A glutamate set among strand leucines and isoleucines stands out at this site on mycothiol acetyltransferase from Microbacteriaceae, which also includes a glycine-rich loop. The starting design is a helical minibinder of 72 residues. Every structure here, like every gain, loss or tie, is computed rather than measured.

Target sequence: MPVTTDARPLRPLGAADAATPLIRRADPSEYAEIDRVVDAAYAHDYGASGGGDPMHRSAVRAERFDVWVATGADGGILGSVTTRRAGGEPLHEDFGDGDADLRLLAVAPGARRQGIGAALMRHAIRQAGADGFDAVALKTGPAMHGAHRLYETLGFDRAPENDGLWIGGERILDLLAYRYRL

Starting binder: MNPELKALADKLKELFRRQKENPDSLKIAAEIRESAIAFVKYYRTNSGFSDADKALRAEIHDDYLDFWVGGG

Modelled complex:
Amino acid sequence: MPVTTDARPLRPLGAADAATPLIRRADPSEYAEIDRVVDAAYAHDYGASGGGDPMHRSAVRAERFDVWVATGADGGILGSVTTRRAGGEPLHEDFGDGDADLRLLAVAPGARRQGIGAALMRHAIRQAGADGFDAVALKTGPAMHGAHRLYETLGFDRAPENDGLWIGGERILDLLAYRYRL
Amino acid sequence: MNPELKALADKLKELFRRQKENPDSLKIAAEIRESAIAFVKYYRTNSGFSDADKALRAEIHDDYLDFWVGGG
């Protein structure tokens, strides 16, 4: 068989352009604004804000996980994502020690179509590589088609062996898993 | 309809109603997690479910658990 010509270009992770938001760890004074952004993003996408799970509060997540914000030129919060810490516990019980998993990628409805989601995801990829993980991993709803396109464009692949959200060894939700190998 | 499945679903629905009334209660959040596990485990470990049972399972998944966890 001839050698395959799959010439997927290497995508540079990284250099900011003029439209790229500043991405940094959240300050505790920002948690209420982050929670409003997350709730609004979920209400926009699902018709309701996020539920009563305590993990929907950024103060709760920040105890064990990194909460990142994307900020605009005026300091306003345009989006957020929560990622596993180096040496820390995973956000999803079924991912392994080599997976830098993430949850709650959210972009303010008024900041859509400005590349904020991609910027947060590229940051998560860079941070996971700097932290020595083997992959970035996530789970997403089957109907979240825009999110699927984002992840696939960024180079994530389906990881069907990790489908589902697992709590206490039970598959609570029918989610799709994606993985970006570093 | 399977009466045990319905009882587990009704318990979950009542817990979600109580959570709306007491949104900061960690006890209610823990009870929801335990009851979700029990419902899902019962459905997984049993058979003979009718179309109505399957619809109840889908309702619990789509309208309660997915909403509560905030998947993605």

Can I order H to Y at position 61 without worrying about losing predicted binding? This helix 3 histidine lies against target L173 and D174 and hydrogen-bonds to the D174 backbone. No, predicted binding drops sharply, and the start remains the running best. The variant finds no reliable pose; the longer tyrosine probably cannot reproduce histidine's fit.

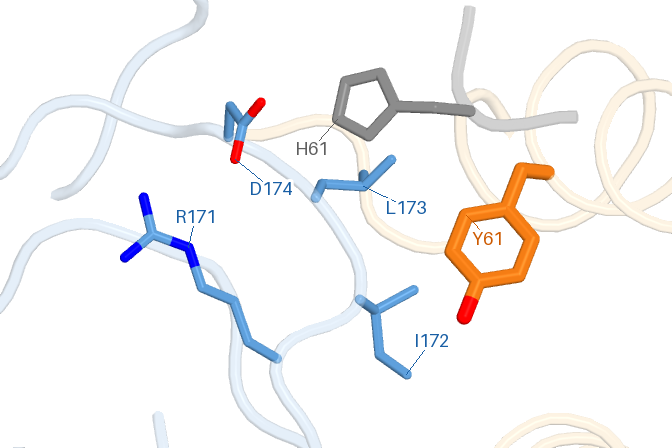
H to Y at position 61, with the old side chain gray, the new one orange, and target L173 and D174 blue. These views use one predicted model apiece and draw its polar contacts as dashes; the description keeps to bonds found in a majority of the models.

Would L to R at position 26, A to L at 29 and R to P at 44 be worth keeping? Binder L26 and A29 touch target P54, while R44 forms a salt bridge with target E170. No, modelled binding declines steeply, with no dependable placement. Proline may disrupt helix 2, or the larger residues may crowd P54.

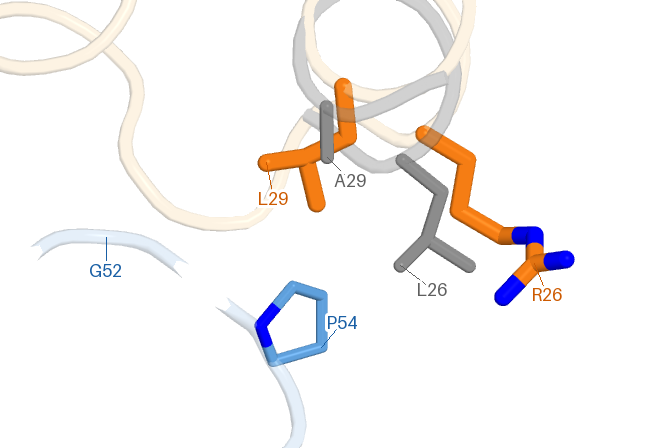
L to R at position 26 and A to L at 29, overlaid on the earlier pose near target G52 and P54.

Would one anticipate weaker predicted binding from K to R at position 41, where lysine rests against target E170? No, better binding is predicted, and this becomes the running best. Arginine keeps the contact and adds a salt bridge, plausibly because its broad guanidinium reaches the carboxylate more easily. Binder W68 also gains backbone hydrogen bonds with target G52 and D53.

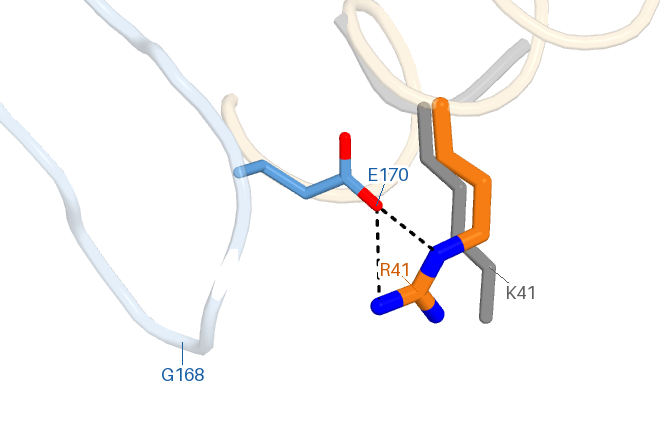
K to R at position 41, beside target G168 and E170.

Does the binder retain less predicted affinity with H to Y at position 61, L to Y at 65 and F to K at 67? H61 touches target L173 and D174, L65 touches I172, and F67 touches A48. Yes, far less is predicted, and no convincing pose emerges. Tyrosine at 61 could explain this alone, so the other changes cannot be judged.

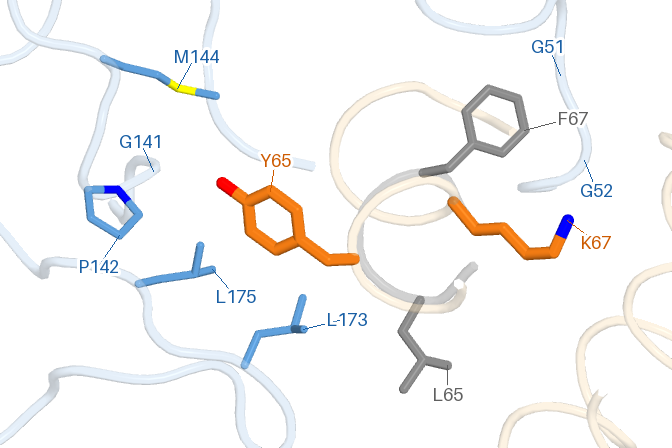
L to Y at position 65 and F to K at 67, with target G51, G52, L173 and L175.

Can I safely order A to L at position 29 with D to V at 66? The alanine sits against target P54, and the aspartate only grazes target L173. No, binding is expected to fall heavily, and the placement becomes uncertain. A second loss involving leucine at 29 suggests limited room beside P54, though neither step isolates it.

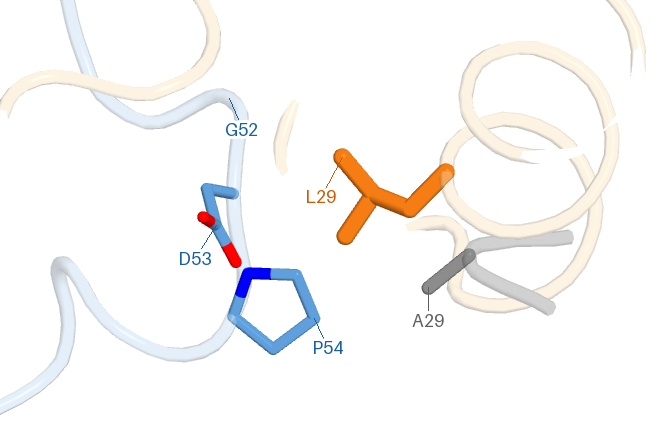
A to L at position 29, near target G52, D53 and P54.

If L to F at positions 26 and 65 and W to Y at 68 were adopted, would they be worth keeping? The leucines meet target P54 and I172 respectively, and the tryptophan lies along target G52 and D53. No, computed binding is far weaker. With no trustworthy pose, the contacts cannot say which change is responsible.

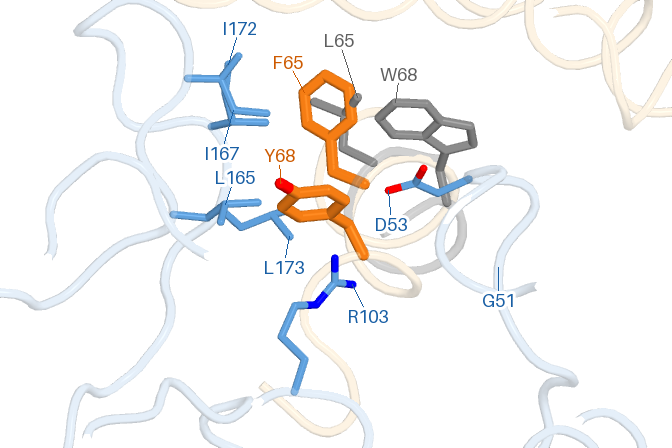
L to F at position 65 and W to Y at 68, overlaid on the earlier pose near target D53, R103 and I172.

Should one expect weaker modelled binding from L to A at position 65 and F to R at 67, which touch target I172 and A48 respectively? No, much better binding is predicted, and both enter the running best. The binder shifts: A65 meets target L173, while R67 forms a salt bridge with target D53 and bonds through its backbone to H56. Binder R33 now pairs with target E93, Y64 reaches I172, and P23 meets G52. Binder W68 gives up its bonds to G52 and D53 and sits against target R103 and nearby leucines. The small alanine may permit this reseating, but the new charge could also drive it.

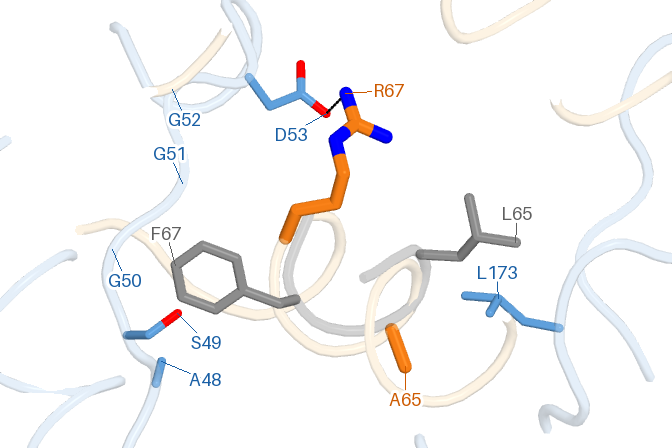
L to A at position 65 and F to R at 67, with target A48, D53 and L173.

Is computed affinity lower with P to D at position 23, R to Y at 57 and G to W at 70? The proline contacts target G52, the arginine brushes R171 and I172, and the glycine skims Y42. Yes, predicted affinity is much lower, with no settled pose. Replacing a loop proline and glycine may disturb the backbone's shape, though the cause is unresolved.

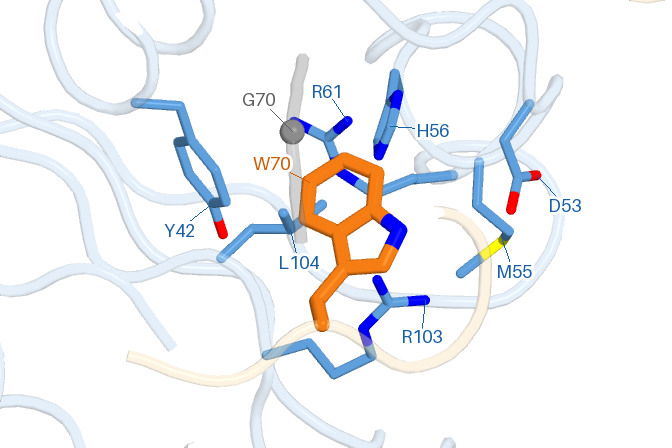
G to W at position 70, overlaid on the earlier pose near target Y42, H56 and R103.

Can I order R to Y at position 67, W to Y at 68 and G to H at 72 without losing modelled binding? R67 pairs with target D53, W68 contacts target R103, L165, L173 and L175, and G72 has no lasting partner. Yes, binding is predicted to improve, and all three join the running best. Y67 trades the salt bridge for a place along target G52 and D53, with a backbone bond to D53. Y68 adds a hydrogen bond to R103 while keeping L165 and L173, and H72 merely grazes target A48. Tyrosine's ring and hydroxyl may suit this partly polar surface, but no single change can be credited.

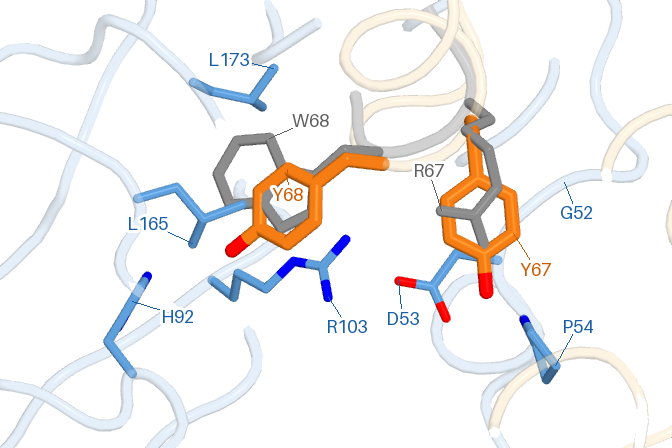
R to Y at position 67 and W to Y at 68, with target G52, D53, R103 and L165.

Would Y to W at position 64 be worth adopting, given that tyrosine nestles among target L165, I167, I172 and L173? No, modelled binding declines. Tryptophan touches the same residues, but binder A65 loses L173, suggesting that the larger ring nudges the helix away.

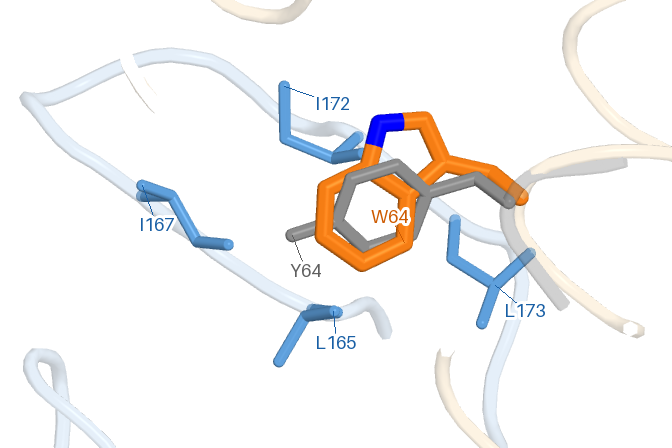
Y to W at position 64, among target L165, I167, I172 and L173.

Would one anticipate weaker computed binding from I to S at position 37 and Y to S at 68? I37 covers target I167 and G168, and Y68 engages target R103, L165 and L173. Yes, binding is predicted to be far weaker. S37 still touches I167 and bonds to its backbone, whereas S68 makes only glancing contacts, so the missing ring is the likelier cause.

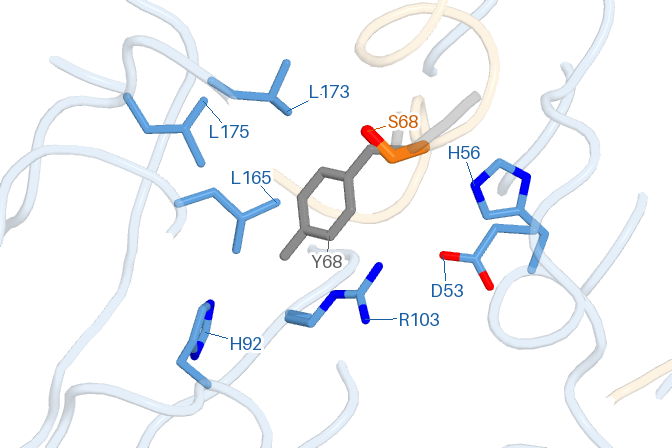
Y to S at position 68, with target H56, R103, L165 and L173.

Does less modelled affinity remain after A to I at position 36, V to N at 40 and R to L at 41? A36 brushes target I172, V40 contacts E170 and I172, and R41 bridges to E170. Yes, far less is predicted. I36 reaches I172 and N40 keeps valine's partners, but the salt bridge disappears and binder H61 loses target L173 and D174. Those losses, and a polar amide beside I172, probably outweigh the added packing.

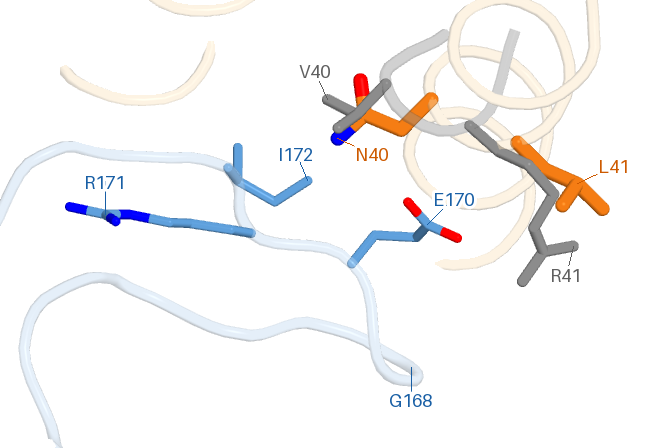
V to N at position 40 and R to L at 41, beside target E170 and I172.

Can I order R to K at position 44 and Y to L at 64 without concern? R44 pairs with target E170, and Y64 spans the target's hydrophobic strand patch. No, binding is expected to drop. K44 preserves the salt bridge, but L64 holds only I172, and binder H61 loses target D174. Poorer coverage of the patch seems the more plausible cause.

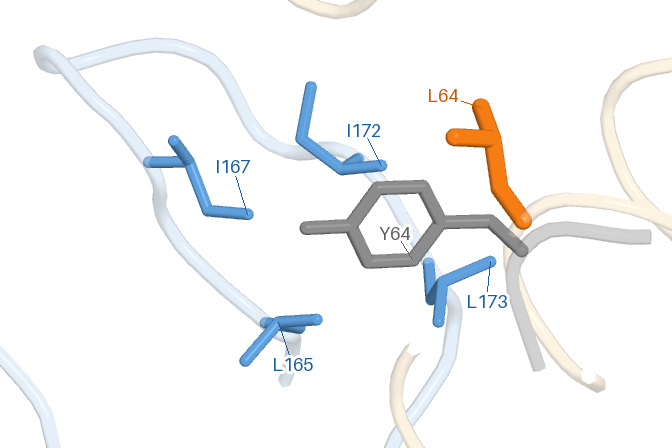
Y to L at position 64, among target L165, I167, I172 and L173.

Would R to I at position 33, R to L at 44 and G to N at 71 be worth keeping? The arginines pair with target E93 and E170 respectively, R33 also touches I167, and G71 skims A48. No, computed binding declines greatly. The pose shifts, I33 settles on target L173 and L175, L44 hardly reaches I167, and N71 has no steady partner. Losing both salt bridges likely costs more than the new packing returns.

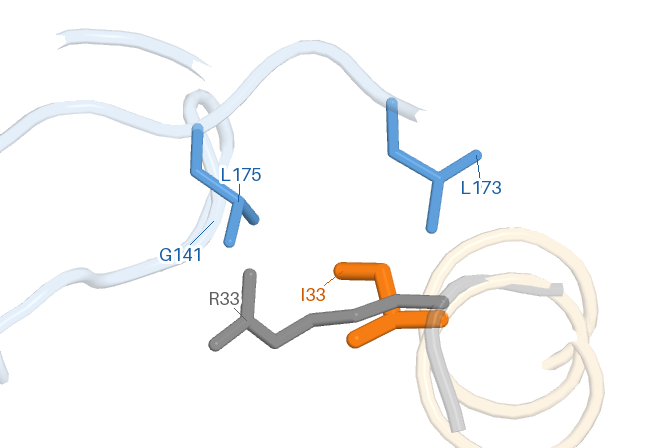
R to I at position 33, with the old binder overlaid on the new pose near target G141, L173 and L175.

Would one anticipate weaker predicted binding from G to S at position 71, where glycine lightly touches target A48? No, comparable binding is expected, and the running best stays unchanged. Serine only brushes target Y46, G47 and A48, which suggests a peripheral position. Binder Y68 loses a hydrogen bond to target R103 at no evident cost.

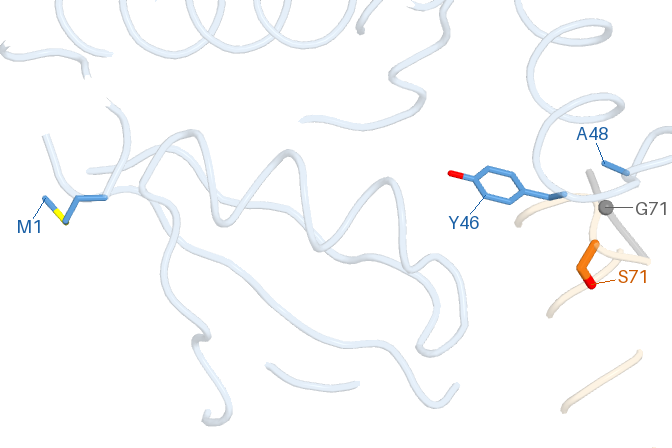
G to S at position 71, near target Y46 and A48.

The best design overall carries R41, A65, Y67, Y68 and H72. It is predicted to bind far better than the start, with a confidently modelled interface.

Final binder: MNPELKALADKLKELFRRQKENPDSLKIAAEIRESAIAFVRYYRTNSGFSDADKALRAEIHDDYADYYVGGH

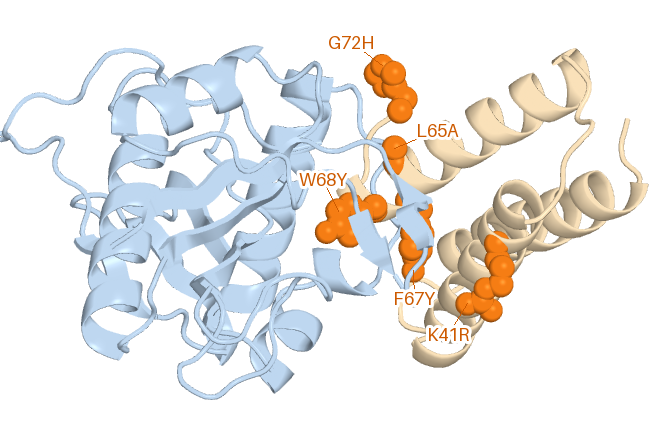
The final complex, with the target pale blue, the binder pale orange, and side chains that differ from the start as orange spheres.

What does this target want from a binder? The predictions favor tyrosines at 64 and 68, one covering target L165, I167, I172 and L173, the other reaching R103. Around them they favor histidine at 61 against target D174, a small residue at 65, and tyrosine at 67 along G52 and D53. On helix 2, they favor arginines at 33, 41 and 44 facing target E93 and E170, nonpolar residues at 37 and 40 over the strands, and leucine at 26 with alanine at 29 beside P54.

They argue directly against tyrosine at 61 and tryptophan at 64. With less certainty, because those changes come in groups, they also argue against bulk at 29 or 65, losing the rings at 64 or 68, and removing the charges that meet the target's glutamates.